# Nanobody replacements against an Apple domain-containing protein

A tyrosine offered its aromatic ring from a strand of the target, an Apple domain-containing protein from Nippostrongylus brasiliensis, in a site that also held glutamines, a proline and lysines. All structures and binding effects described here were computed, not measured.

Target sequence: MRKAQRYLVGFEERTMNGTDLNGCFQGCLQATAFYCASVNYSDKKKLCTLNGGNLHLNDVQLQPSKMFDYYENQCNLDQNSRKGTVE

Starting nanobody (VHH): QVQLQESGGGLVQPGGSLRLSCAASGSISSYNSMGWYRQAPGKQRELVAAILSDGSTYYADSVKGRFTISRDNAKNTVYLQMNSLKPEDTAVYYCTAFSERRKGLYWGQGTQVTVSS

Predicted complex (target, then binder):
Amino acid sequence: MRKAQRYLVGFEERTMNGTDLNGCFQGCLQATAFYCASVNYSDKKKLCTLNGGNLHLNDVQLQPSKMFDYYENQCNLDQNSRKGTVE
Amino acid sequence: QVQLQESGGGLVQPGGSLRLSCAASGSISSYNSMGWYRQAPGKQRELVAAILSDGSTYYADSVKGRFTISRDNAKNTVYLQMNSLKPEDTAVYYCTAFSERRKGLYWGQGTQVTVSS
């Protein structure tokens, strides 16, 4: 799930610089120190934040942002039939 | 660390108006957005309005057309003009500042707005 021009605040676990969107997704999928539930990605800044939460948690709202898009990790929604991807 | 101080809350009758002010201890132009949240009793905080550094604005659907966010960068102050107030607008209103670089949302202490006969 993608939300354009939105930024999830308060759950950042890791920031990756110099990353394209695919590298941001791979960083999220490969995280081992925490469950990566979502990312904030800016193509203009080549900046990826890996979040340990998503917008479905209590007291969570996305901030308007011109520079970032929000993507949810859909991994583990259907573990019997597919690998997860961040979309 | 920015300090945010809200003022202008109070009791108002339905259909009335209030103007909230938020004085910041530092330059508001350095933040990606300034905004207002509100929290009614027993409800989650909700984003009401935001003004981004380029001047573009965002409003929750429930306030669109009635509320206007604005800023004065020289005074480091953000305003929320609230017109046509309804009982459902009753809440504590919080000024906020969002920084992408600091990955943070900073909050004021809140000001009470009560819309009641």

Numbering runs sequentially along each chain and follows no antibody scheme. In the starting model, binder F98 in CDR3 rested against that tyrosine, target Y7, and against V9 and Q63. Binder Y37 and E100 hydrogen-bonded to target Q63 and S65, respectively, while binder D54 formed a salt bridge with target K66. Each mutant was built on the running best, initially this design, and compared with it.

Mutant 1. S33->A in CDR1 and K103->F in CDR3 greatly increased predicted affinity, and both were carried forward. Binder S33 had made no steady contact, and the alanine only grazed target Q63. The lysine had lain against target E12 and T15, whereas the phenylalanine touched E12 alone. Elsewhere, binder Y58 gained a hydrogen bond to target Q5, and binder L47 lost a backbone hydrogen bond to target Q61. The local contacts hardly explained so large a gain.

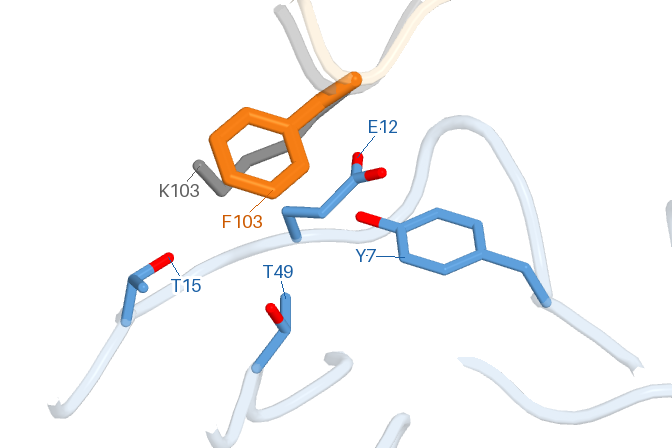
K103->F near target Y7, E12, T15 and T49, with the old side chain gray, the new one orange and target residues blue. These views use one predicted model apiece and draw its polar contacts as dashes; the text counts only contacts that most of the models share.

Mutant 2. With L52->A in CDR2 and F103->L, predicted binding was much weaker. Binder L52 had leaned on target S65 and K66, and F103 on target E12. Both replacements removed nonpolar bulk, but the mutant could not be placed reliably on the target, so its contacts were unknown.

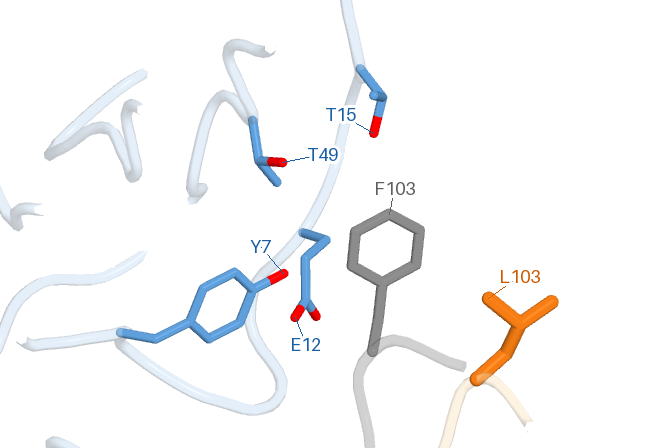
F103->L laid onto the earlier design's pose, beside target Y7, E12, T15 and T49.

Mutant 3. N32->D in CDR1 and R101->D in CDR3 were expected to enhance affinity, and this became the running best. Binder position 32 had no lasting contact before or after. R101 had none either, but D101 formed a salt bridge with target K45, and binder F103 now reached target L47 and T49. Exchanging a positive charge for a negative one near a lysine may have helped, although the two replacements were not tested separately.

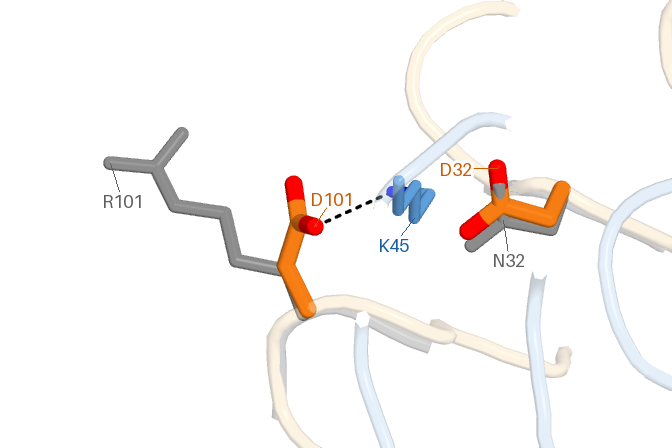
R101->D and N32->D, shown with target K45.

Mutant 4. F98->L and F103->Y sharply decreased predicted affinity. Binder L98 kept target Y7 but traded V9 and Q63 for S65. Y103 held none of the phenylalanine's contacts with target Y7, E12, L47 and T49. Binder D32 gained hydrogen bonds to target S65 and K66, while framework Q44 and R45 lost links to target N58 and D59, suggesting that the whole nanobody had shifted.

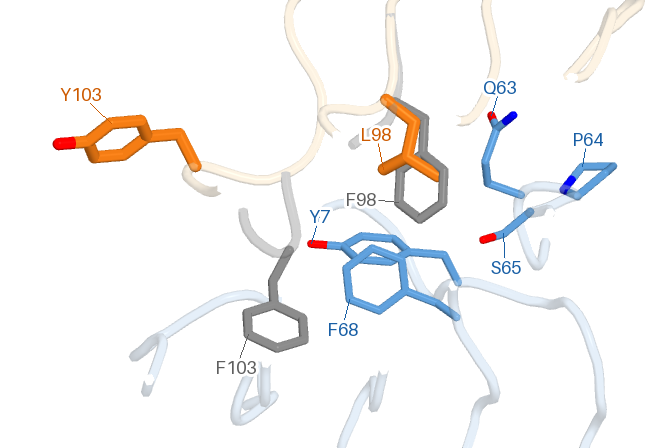
F103->Y and F98->L, with the old binder laid onto the new pose, near target Y7, Q63, P64, S65 and F68.

Mutant 5. The mutant carrying E100->T and F103->Y was predicted to bind more weakly. Binder T100 touched target Y7 and F68 but lacked the glutamate's hydrogen bond to S65 and contact with M67, perhaps because threonine is shorter. Y103 again found no steady partner, and the salt bridge from binder D101 to target K45 disappeared.

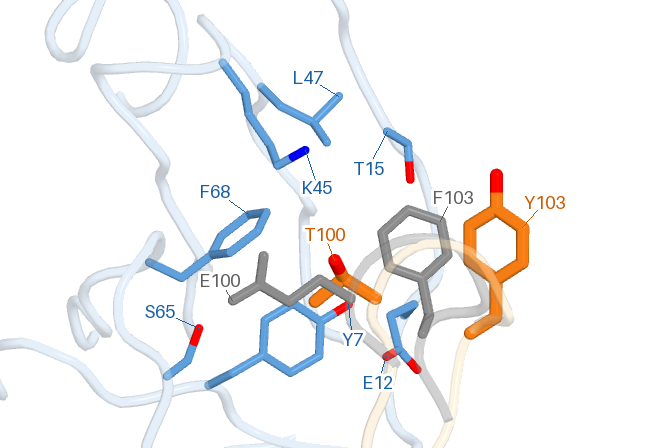
E100->T and F103->Y among target residues including Y7, K45, S65 and F68.

Mutant 6. L52->F and L105->I were expected to reduce affinity greatly. The larger binder F52 added target S65 to its contacts with P64 and K66, while I105 in CDR3 kept target V9 but lost Q61. Binder S56 gained a hydrogen bond to target K66, but binder Q44 lost contacts with target N58 and D59. The gains around CDR2 may have come at the expense of fit elsewhere.

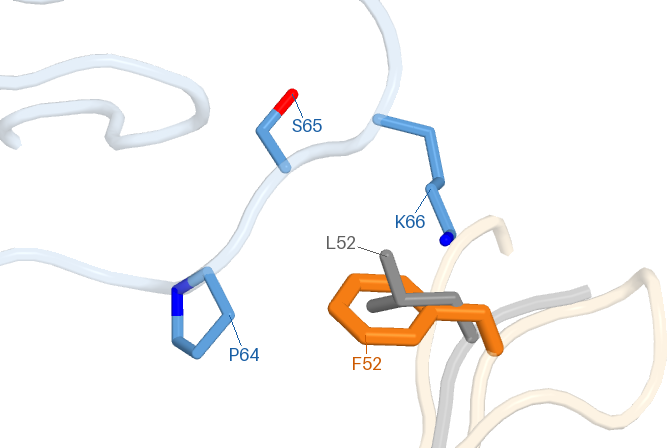
L52->F beside target P64, S65 and K66.

Mutant 7. Y31->F in CDR1 and G104->R in CDR3 made predicted binding stronger, and both joined the running best. Neither position touched the target steadily before or after, and binder F103 lost its contact with target E12. The contacts did not explain the improvement, though an effect on loop shape was possible.

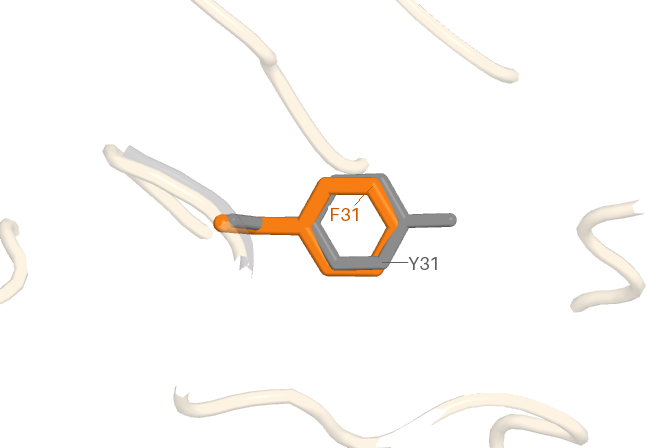
Y31->F, with no target residue close enough to be drawn.

Mutant 8. After L52->Y and F103->H, predicted affinity decreased steeply. Binder L52 had rested on target K66, and F103 on target Y7, L47 and T49. More polar side chains may have suited these contacts poorly, but there was no trustworthy model of the complex to confirm it.

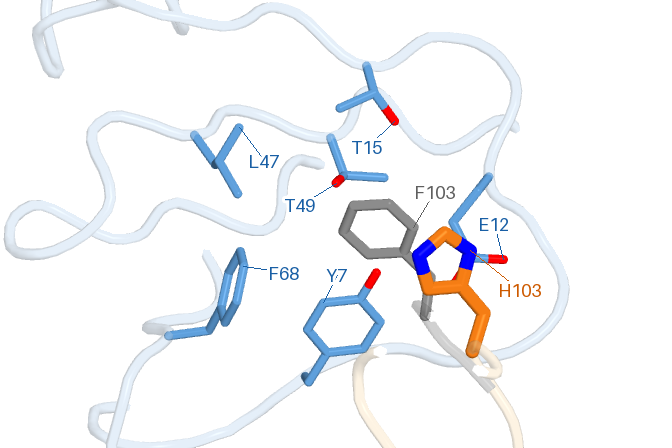
F103->H with nearby target residues including Y7, L47 and T49.

Mutant 9. D101->E and F103->D gave much weaker predicted binding. Binder E101 lost the salt bridge to target K45, which paired with binder E100 instead. D103 left target Y7, L47 and T49 to hydrogen-bond with the backbone of G10, F11 and E12. This put its negative charge close to that of target E12, and the repulsion plausibly outweighed the new bonds.

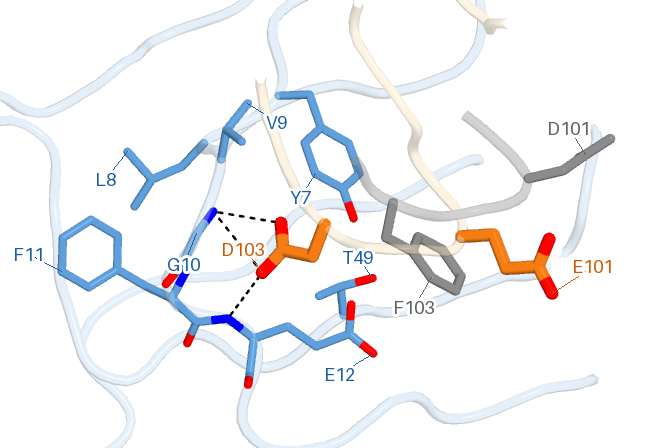
F103->D and D101->E, shown with target Y7 through E12 and T49.

Mutant 10. F103->Y with L105->N was expected to reduce affinity markedly. Binder F103 had covered target Y7, L47 and T49, and L105 had lain against target V9 and Q61. Both replacements added polar groups, which can be costly to bury, but the new arrangement was too uncertain to interpret.

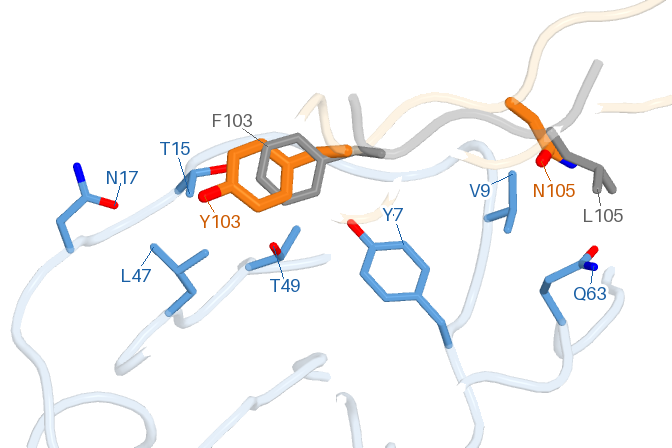
F103->Y and L105->N near target residues including Y7, V9, L47 and T49.

Mutant 11. D101->E and F103->G left predicted affinity about the same, and the running best was retained. Binder E101 again lost target K45, and G103 merely brushed target Y7, V9 and E12. The contacts did not explain this tolerance, but evidently neither the salt bridge nor the ring was indispensable. Because mutant 9 differed only at binder position 103, aspartate there was much less favorable than glycine.

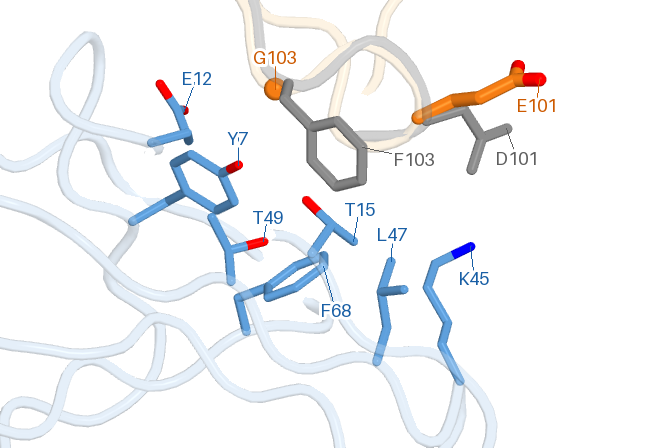
F103->G and D101->E with target residues including Y7, E12, K45 and L47.

Mutant 12. With Y58->W in CDR2 and F103->Y, the nanobody was predicted to bind far more weakly. Binder Y58 had hydrogen-bonded to target Q5 and lain against R6 and P64, a fit that bulkier tryptophan might not reproduce. No reliable complex emerged, and disturbing binder F103's contacts could equally have been responsible.

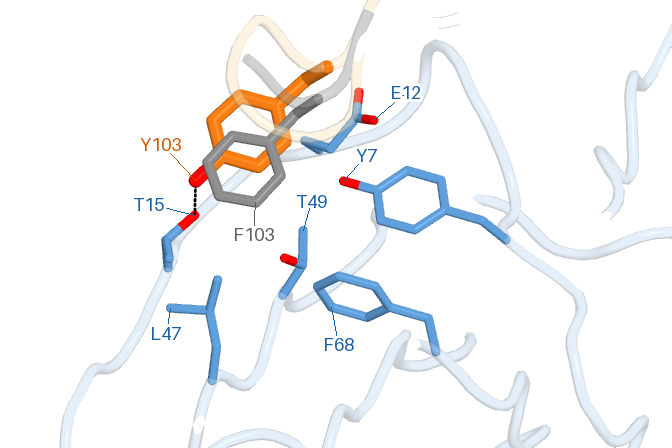
F103->Y beside target residues including Y7, L47 and T49.

Mutant 13. F98->H and F103->S caused a large decrease in predicted affinity. Binder H98 still touched target Y7, V9 and Q63, while S103 exchanged the ring's packing for a hydrogen bond to target Y7. Binder E100 lost its hydrogen bonds to the backbone of target K66 and M67. Histidine may have been too polar for this spot despite keeping the same neighbors, though its effect was not isolated.

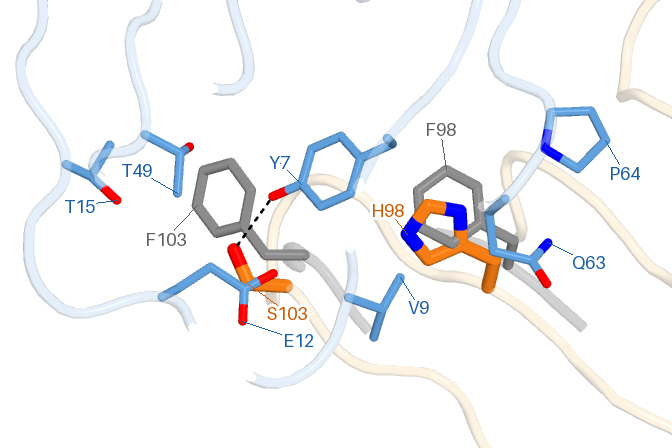
F98->H and F103->S among target residues including Y7, V9, E12 and Q63.

Mutant 14. S29->F and A33->N, both in CDR1, made predicted binding far weaker. Binder position 29 stayed out of steady contact. Where A33 had only skimmed target Q63 and P64, N33 hydrogen-bonded to the P64 backbone. Binder Y37 moved from target Q61 to V60, and binder Q44 lost target D59, so accommodating the asparagine may have displaced the framework.

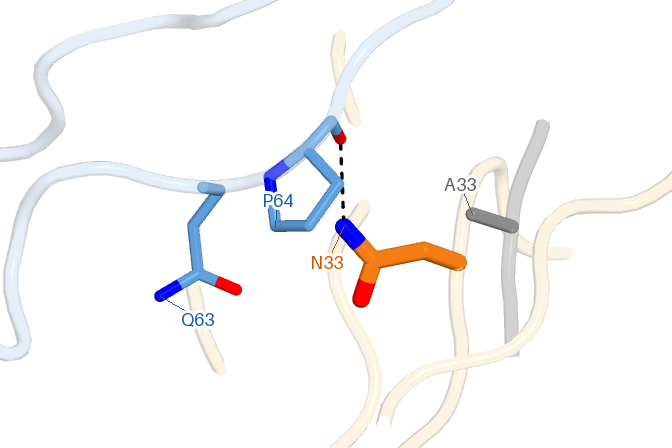
A33->N next to target Q63 and P64.

Mutant 15. D54->Y in CDR2 and L105->Y were expected to reduce affinity substantially. The first removed the charge that had paired with target K66, and the second put a large ring where leucine had met target V9 and Q61. Either could have hurt, and the mutant's position on the target remained unresolved.

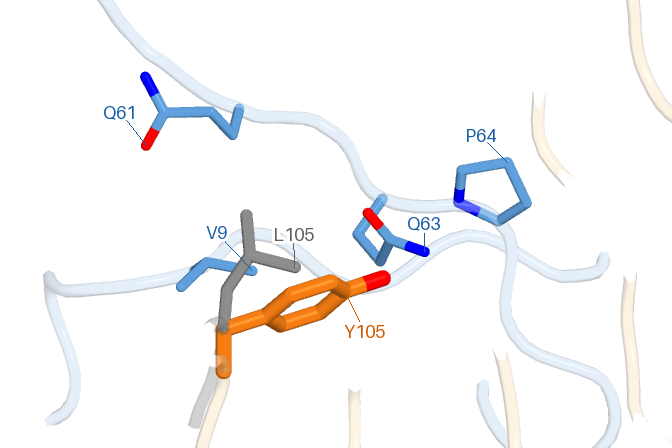
L105->Y laid onto the earlier design's pose, near target V9, Q61, Q63 and P64.

Mutant 16. For A33->Q and E100->Q, predicted affinity decreased greatly. Binder E100 had hydrogen-bonded to target S65 and the backbone of K66 and M67, and a neutral amide would probably accept such bonds less well. Glutamine at binder position 33 may also have crowded target Q63 and P64. Without a dependable model, both ideas remained inferences.

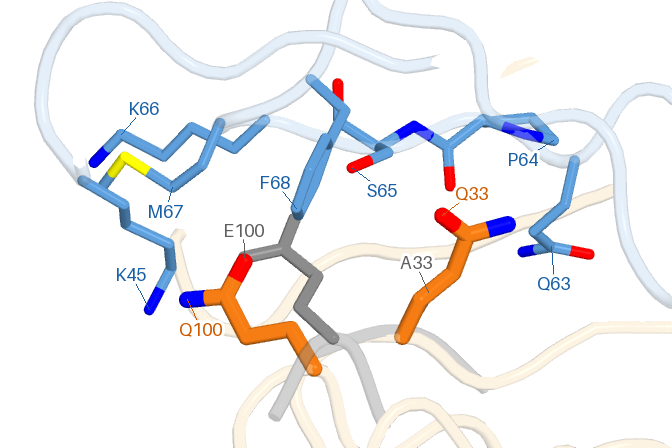
E100->Q and A33->Q laid onto the earlier design's pose, with target K45 and Q63 through F68.

Mutant 17. A33->F and E100->S produced a mutant predicted to bind much more weakly. Its contacts could not be assigned with confidence. Serine was probably too short to replace the glutamate's bonds to the target loop from S65 to M67, and phenylalanine may have been too large beside target Q63 and P64.

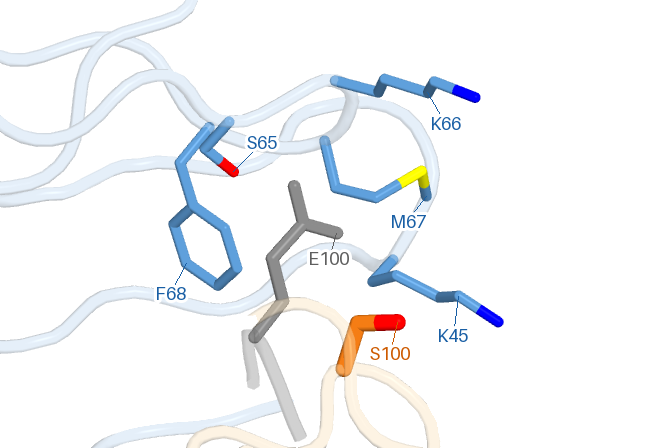
E100->S near target K45 and S65 through F68.

Mutant 18. With F98->W and L105->V, predicted binding was far weaker. Binder F98 and L105 had both touched target V9, with F98 also on Y7 and Q63, and L105 on Q61. The replacements stayed hydrophobic, which suggested that size and shape mattered too, although no convincing binding geometry was obtained.

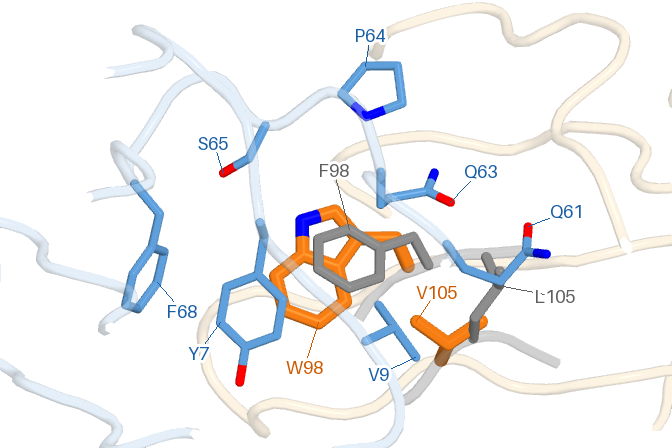
F98->W and L105->V with target residues including Y7, V9, Q61 and Q63.

Mutant 19. A50->L in CDR2 and E100->V were expected to reduce affinity severely. Binder A50 had sat against target P64, where leucine may not have fitted, and a valine side chain could not supply the glutamate's hydrogen bonds to target S65, K66 and M67. The modelled complex was too doubtful to distinguish these explanations.

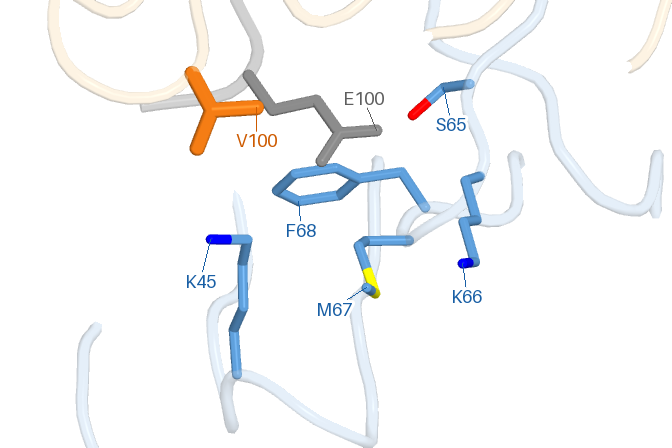
E100->V laid onto the earlier design's pose, beside target K45 and S65 through F68.

The best design overall was mutant 7, predicted to bind far more tightly than the start. It carried Y31->F, N32->D, S33->A, R101->D, K103->F and G104->R.

Final sequence: QVQLQESGGGLVQPGGSLRLSCAASGSISSFDAMGWYRQAPGKQRELVAAILSDGSTYYADSVKGRFTISRDNAKNTVYLQMNSLKPEDTAVYYCTAFSEDRFRLYWGQGTQVTVSS

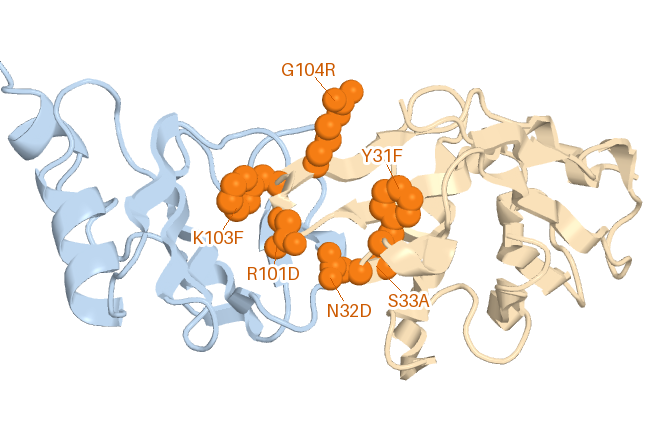
The whole final complex, with the target pale blue, the binder pale orange and side chains that differ from the start as orange spheres.

The predictions favored a binder that combined hydrophobic packing with well-placed acids. In CDR3, that meant F98 against target Y7, V9 and Q63, L105 against target V9 and Q61, and F103 against target Y7, L47 and T49. Among the binder's acids, E100 held the target loop from S65 to M67, D54 paired with target K66, and D101 paired with target K45. Binder D101 and F103 could, however, be exchanged together for glutamate and glycine with little predicted change.

Around target P64 and K66, the favored binder kept small side chains at 33 and 50, leucine at 52 and tyrosine at 58. Its framework residues Y37, Q44, R45, L47 and W107 met the target stretch from N58 to P64, and several mutants with weaker predicted binding lost contacts there.

The predictions argued most directly against aspartate at binder position 103, near target E12. They also disfavored every mutant that replaced binder L52, F98, E100 or L105, enlarged A33, or put tyrosine at 103. Since those replacements all came in pairs, the case against any single one remained provisional.